The starting design, an antibody Fv, sat against a largely helical surface of a bacterial histidine kinase. Neither it nor any variant was made or assayed; all structures and binding effects were predicted.

Target: MKEQPNLNYIKELAGDDIDFENRFIAIVKEEFPVEKDTYVGYIEQELPRAASEIVHKLKHKFNILSMEGAYKFAVTYEERLREGNTEMDMDFRKILETIETYLKTI

Starting design: VH: QVQLVQSGAEVKKPGASVKVSCKASGYTDNYYLFNWMRQAPGQGLEWMGWILVYFDAGKYADKFQGRVTFTLDTSISTAYMELSRLRSDDTAVYYCARSDLFGGELDYWGQGTLVTVSS VL: DVVMTQSPLSLPVTLGQPASISCRSSQSLLNSYFGNYLHWYLQKPGQSPQLLIYKVSNRFSGVPDRFSGSGSGTDFTLKISRVEAEDVGVYYCMQSLLTRWTFGQGTKLEIK

With each chain numbered sequentially, heavy-chain Trp50, Tyr54 and Phe55 covered a hydrophobic patch formed by target Leu13, Phe20, Phe24 and Ile27. Heavy-chain Tyr31 and Phe102 lay against target His60 and Ile64, while the light chain met the surface around target Tyr9 and Glu12. Each design was built on, and compared with, the best so far, called the template.

## Design 1: heavy-chain Lys59Arg

Lys59Arg could be called neutral for predicted binding and was not kept. Both side chains formed a salt bridge with target Asp17 and a hydrogen bond to the backbone of target Ala14, so either long cation seemed to suit this loop.

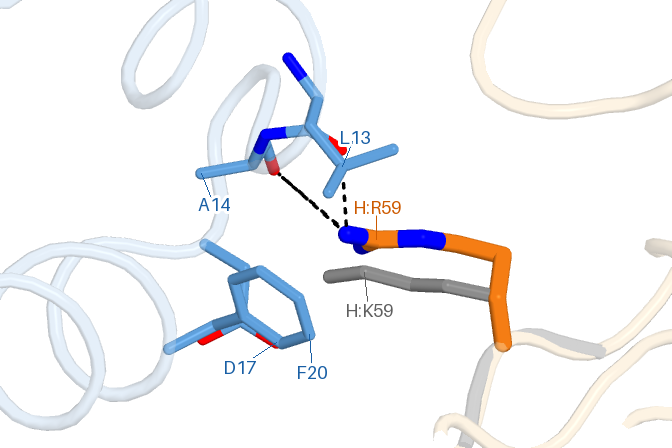
Heavy-chain Lys59Arg beside target Ala14 and Asp17, with the old side chain gray, the new one orange and target residues blue. The close-ups each come from a single predicted structure, whose polar contacts are dashed; the discussion ignores those that don't recur across predictions.

## Design 2: heavy-chain Phe55Trp

With Phe55Trp introduced, the predicted verdict was severe impairment. The phenylalanine had nestled among target Phe20, Arg23, Phe24 and Ile27. The variant could not be placed reliably, so crowding by the larger indole remained only a possible explanation.

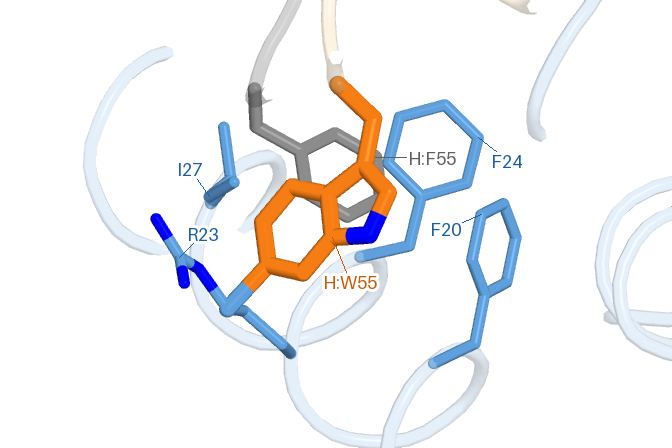
Heavy-chain Phe55Trp with target Phe20, Arg23, Phe24 and Ile27.

## Design 3: heavy-chain Tyr31Gln

With Tyr31Gln in place, the antibody was expected to bind far worse. Tyrosine had both rested against target His60 and Ile64 and hydrogen-bonded to target Lys61. Glutamine offered hydrogen bonding without a ring, which may have been insufficient, although its position was uncertain.

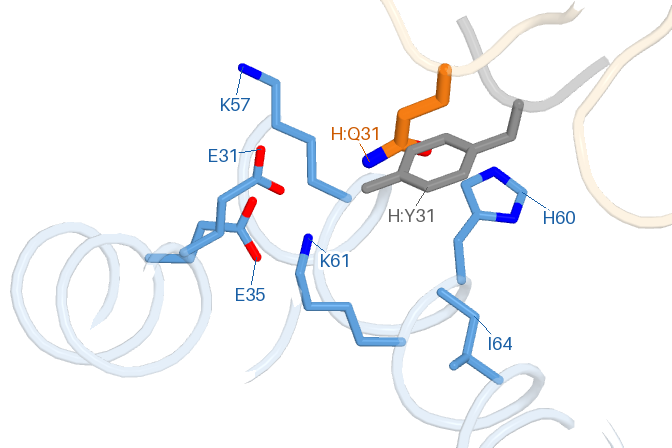
Heavy-chain Tyr31Gln near target His60, Lys61 and Ile64.

## Design 4: heavy-chain Tyr54Thr

On evaluation, Tyr54Thr gave weaker computed binding than the template. Tyrosine had lain across target Phe24, Ile27 and Glu31, hydrogen-bonding to Glu31 and Lys61. Threonine, presumably too short, retained only the Ile27 contact. Heavy-chain Tyr31 picked up a bond to target Glu31, but heavy-chain Phe55 lost its backbone bond to target Arg23.

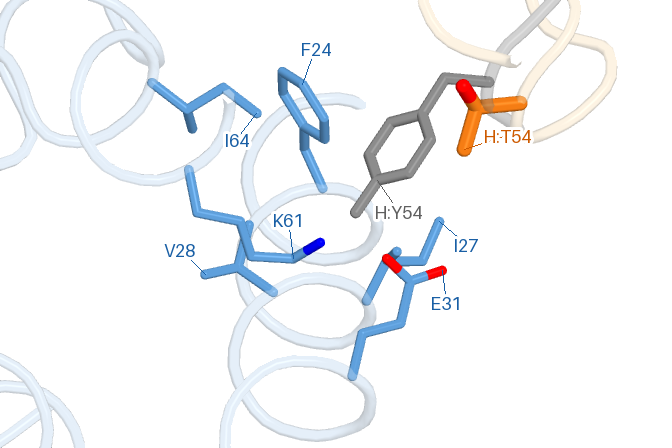
Heavy-chain Tyr54Thr with target Phe24, Ile27, Glu31 and Lys61.

## Design 5: heavy-chain Tyr31Ser

The Tyr31Ser variant was modelled as a far poorer binder than the template. No dependable arrangement emerged, but serine's hydroxyl, held close to the backbone, probably could not replace tyrosine's reach to target Lys61 or its cover over target His60 and Ile64.

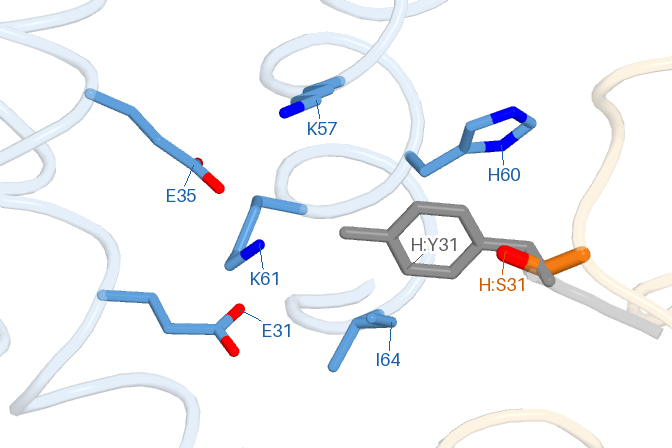
Heavy-chain Tyr31Ser, laid onto the earlier design's pose, near target His60, Lys61 and Ile64.

## Design 6: light-chain Leu98Gly

Applied to the template, Leu98Gly favored predicted binding and was carried forward. Leucine had pressed against target Glu12, which glycine only grazed, while neighboring light-chain Thr99 now met target Leu13 and Ala14. Removing a greasy side chain from beside a charge may have let the loop settle more comfortably.

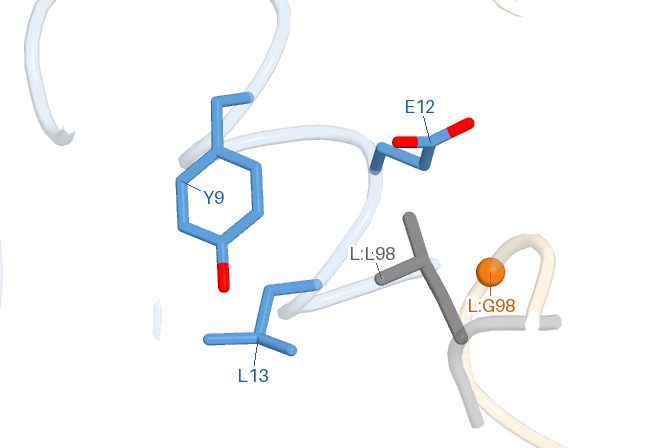
Light-chain Leu98Gly beside target Tyr9, Glu12 and Leu13.

## Design 7: heavy-chain Leu33Phe

Leu33Phe counted as a winner for predicted binding and entered the template. Leucine had made no lasting target contact, whereas the longer phenylalanine reached target Leu13, plausibly burying more hydrophobic surface. Light-chain Thr99 exchanged its packing contacts for a hydrogen bond to that residue's backbone.

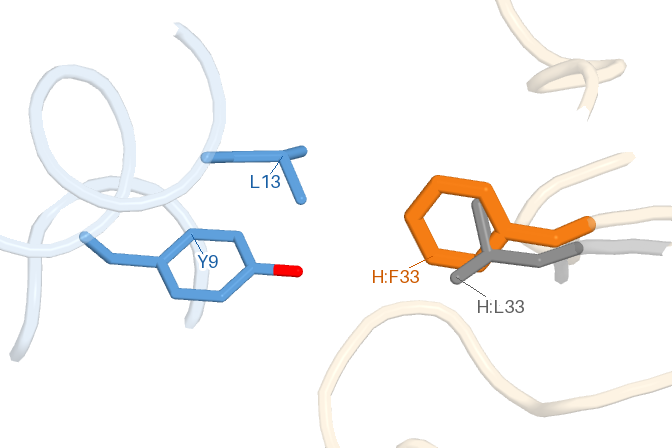
Heavy-chain Leu33Phe with target Tyr9 and Leu13.

## Design 8: heavy-chain Tyr31Trp/Leu101Val

When Tyr31Trp/Leu101Val was introduced, the computed result was a large loss of binding. Tryptophan touched target Phe24, His60, Lys61 and Ile64 but lacked tyrosine's hydrogen bond to Lys61. Valine preserved leucine's contacts with target Tyr9 and Ile64 and added Phe24. Meanwhile heavy-chain Trp50, Tyr54 and Phe55 each lost an interaction, suggesting that the pair disturbed the adjacent loop. Neither swap could be blamed alone.

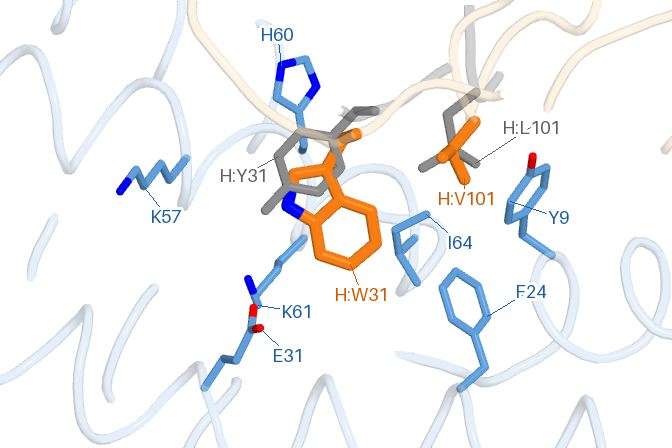
Heavy-chain Tyr31Trp/Leu101Val with target Tyr9, Phe24, His60, Lys61 and Ile64.

## Design 9: heavy-chain Gly104Arg

Carrying Gly104Arg, the antibody was expected to bind better, and it became the template. Where glycine had offered no stable contact, arginine lay against target Tyr9, hydrogen-bonded to it and formed a salt bridge with target Glu12. Its flat, cationic end seemed well matched to a ring beside an acid. Target Glu12 also traded a hydrogen bond with light-chain Asn31 for one with the backbone of light-chain Gly98.

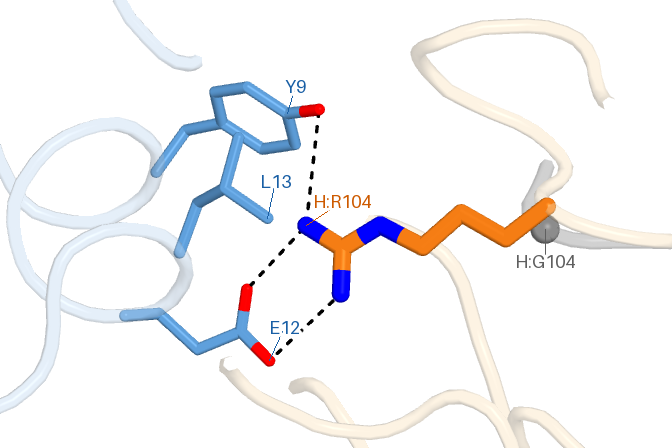
Heavy-chain Gly104Arg beside target Tyr9, Glu12 and Leu13.

## Design 10: heavy-chain Phe102Leu

Phe102Leu was computed to bind about as strongly as the template, which stayed unchanged. Phenylalanine had contacted target Tyr9, His60, Asn63 and Ile64; leucine instead met target Asn63, Glu68 and Tyr71. The new packing may have offset the losses, which included the hydrogen bond from heavy-chain Arg104 to target Tyr9.

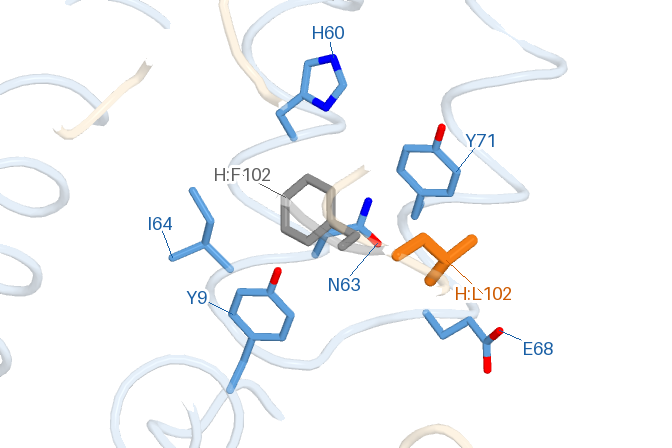
Heavy-chain Phe102Leu among target His60, Asn63, Ile64, Glu68 and Tyr71.

## Design 11: heavy-chain Asp29Thr

The Asp29Thr variant was predicted to be a much worse binder than the template. Aspartate had hydrogen-bonded to target His60, while threonine found no steady partner. Heavy-chain Tyr31 also lost its bond to target Lys61, and heavy-chain Tyr54 its packing against target Phe24 and Ile27. Despite some new contacts elsewhere, this suggested that the carboxylate had helped position both loops.

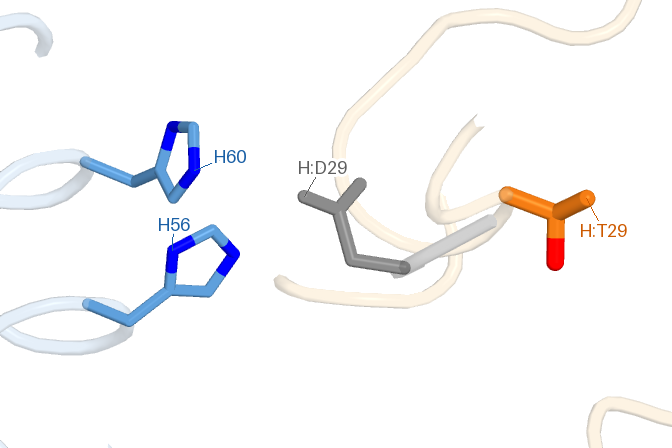
Heavy-chain Asp29Thr with target His56 and His60.

## Design 12: heavy-chain Phe102Asp

On the template, Phe102Asp was roughly neutral for modelled binding and was not adopted. Aspartate gave up the ring's packing and sat near the like charge of target Glu68. Heavy-chain Asp29, Leu52 and Tyr54 gained packing, but the contacts did not clearly explain this tolerance.

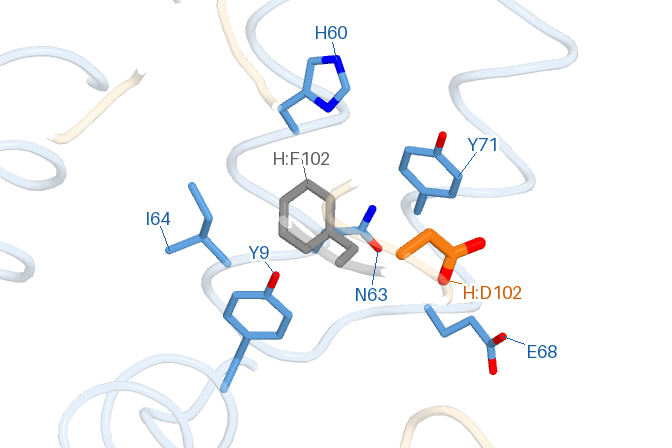
Heavy-chain Phe102Asp near target His60, Asn63, Ile64 and Glu68.

## Design 13: light-chain Gly98His/Thr99Phe

Gly98His/Thr99Phe was a losing pair for predicted binding. Glycine's backbone had hydrogen-bonded to target Glu12, and threonine had bonded to the backbone of target Leu13 and Gly15. Neither replacement held a consistent contact. Together the two rings may have prevented a close approach, though their effects were not separated.

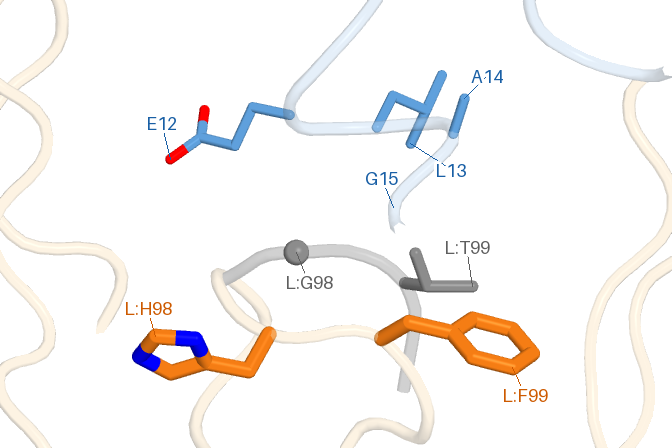
Light-chain Gly98His/Thr99Phe beside target Glu12, Leu13, Ala14 and Gly15.

## Design 14: heavy-chain Phe55Ile/light-chain Tyr33Gln

With heavy-chain Phe55Ile/light-chain Tyr33Gln introduced, the predicted verdict was improvement, and both swaps were kept. Isoleucine no longer packed against target Arg23 but retained the backbone bond to it and the contacts with target Phe20, Phe24 and Ile27. Heavy-chain Leu52 also reached target Phe24. Glutamine kept tyrosine's contact with target Ser66 and added a hydrogen bond to the backbone of target Asn63. A better hydrophobic fit, the new bond or both could have been responsible.

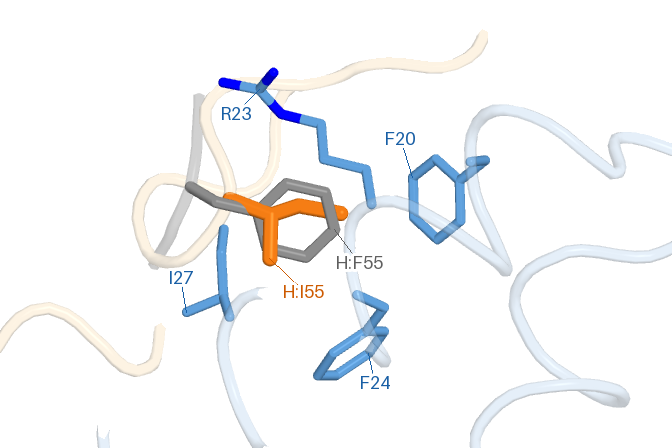
Heavy-chain Phe55Ile with target Phe20, Arg23, Phe24 and Ile27.

## Design 15: light-chain Thr99Gly

With Thr99Gly in place, expected binding was about the same, and the template kept threonine. That side chain had rested on target Leu13 and Ala14, whereas glycine merely brushed target Glu12 and Leu13. Threonine's packing therefore appeared to contribute little.

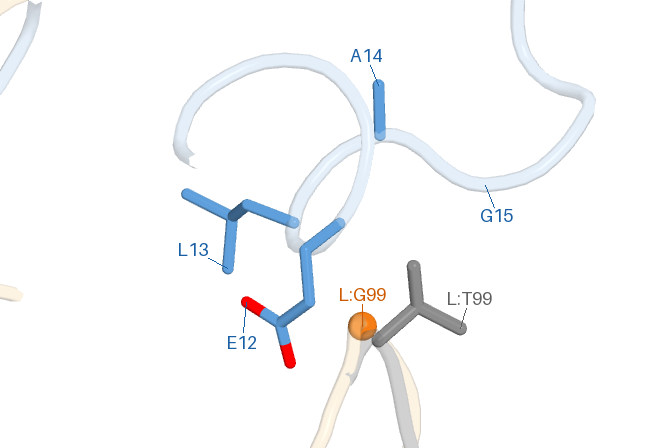
Light-chain Thr99Gly near target Glu12, Leu13 and Ala14.

## Design 16: heavy-chain Tyr31Trp/Ile55Asn

Evaluated together, Tyr31Trp/Ile55Asn gave weaker predicted binding than the template. Tryptophan stayed against target His60 and Ile64 but again lacked the bond to target Lys61. Of isoleucine's partners, asparagine kept only target Phe20, consistent with an amide fitting poorly on a hydrophobic patch. The cost could not be assigned to either swap alone.

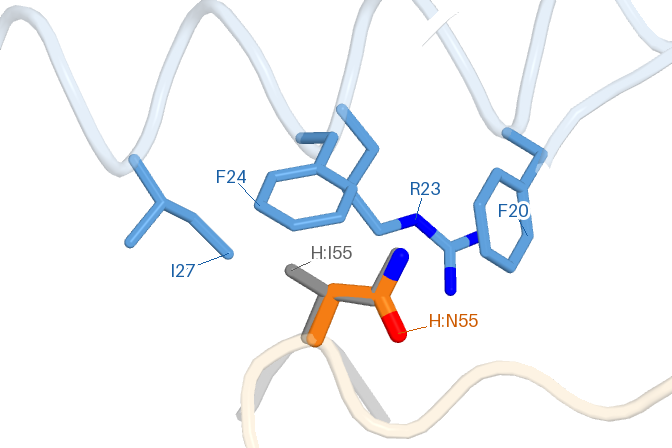
Heavy-chain Ile55Asn with target Phe20, Arg23, Phe24 and Ile27.

## The final design and the target's preferences

Design 14 ranked best overall, with a confidently modelled interface and far better predicted binding than the start. It carried heavy-chain Leu33Phe/Phe55Ile/Gly104Arg and light-chain Tyr33Gln/Leu98Gly.

Final design: VH: QVQLVQSGAEVKKPGASVKVSCKASGYTDNYYFFNWMRQAPGQGLEWMGWILVYIDAGKYADKFQGRVTFTLDTSISTAYMELSRLRSDDTAVYYCARSDLFGRELDYWGQGTLVTVSS VL: DVVMTQSPLSLPVTLGQPASISCRSSQSLLNSQFGNYLHWYLQKPGQSPQLLIYKVSNRFSGVPDRFSGSGSGTDFTLKISRVEAEDVGVYYCMQSLGTRWTFGQGTKLEIK

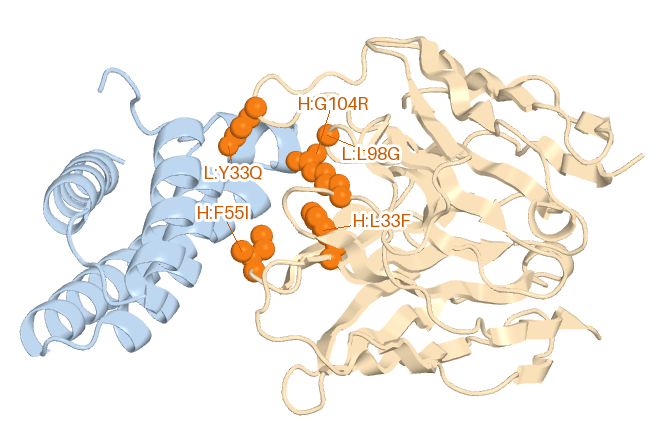
The final complex, with the target pale blue, the binder pale orange and side chains that differ from the start as orange spheres.

The predictions favored a hydrophobic center bordered by specific polar contacts. In the heavy chain, Phe33, Trp50, Leu52 and Ile55 covered target Leu13, Phe20, Phe24 and Ile27. Around them, the preferred heavy-chain residues were Asp29 facing target His60, Tyr31 and Tyr54 combining ring packing with bonds to target Lys61 and Glu31, and Arg104 spanning target Tyr9 and Glu12. In the light chain, the predictions favored glycine at 98, and glutamine at 33 when paired with heavy-chain Ile55.

Heavy-chain position 59 accepted lysine or arginine, while heavy-chain 102 tolerated leucine or aspartate and light-chain 99 tolerated glycine. The predictions argued against shortening heavy-chain Tyr31 or Tyr54, and against threonine at heavy-chain 29 or tryptophan at heavy-chain 55. On the evidence of paired swaps only, they also disfavored tryptophan at heavy-chain 31, asparagine at heavy-chain 55 and bulky rings at light-chain 98 and 99.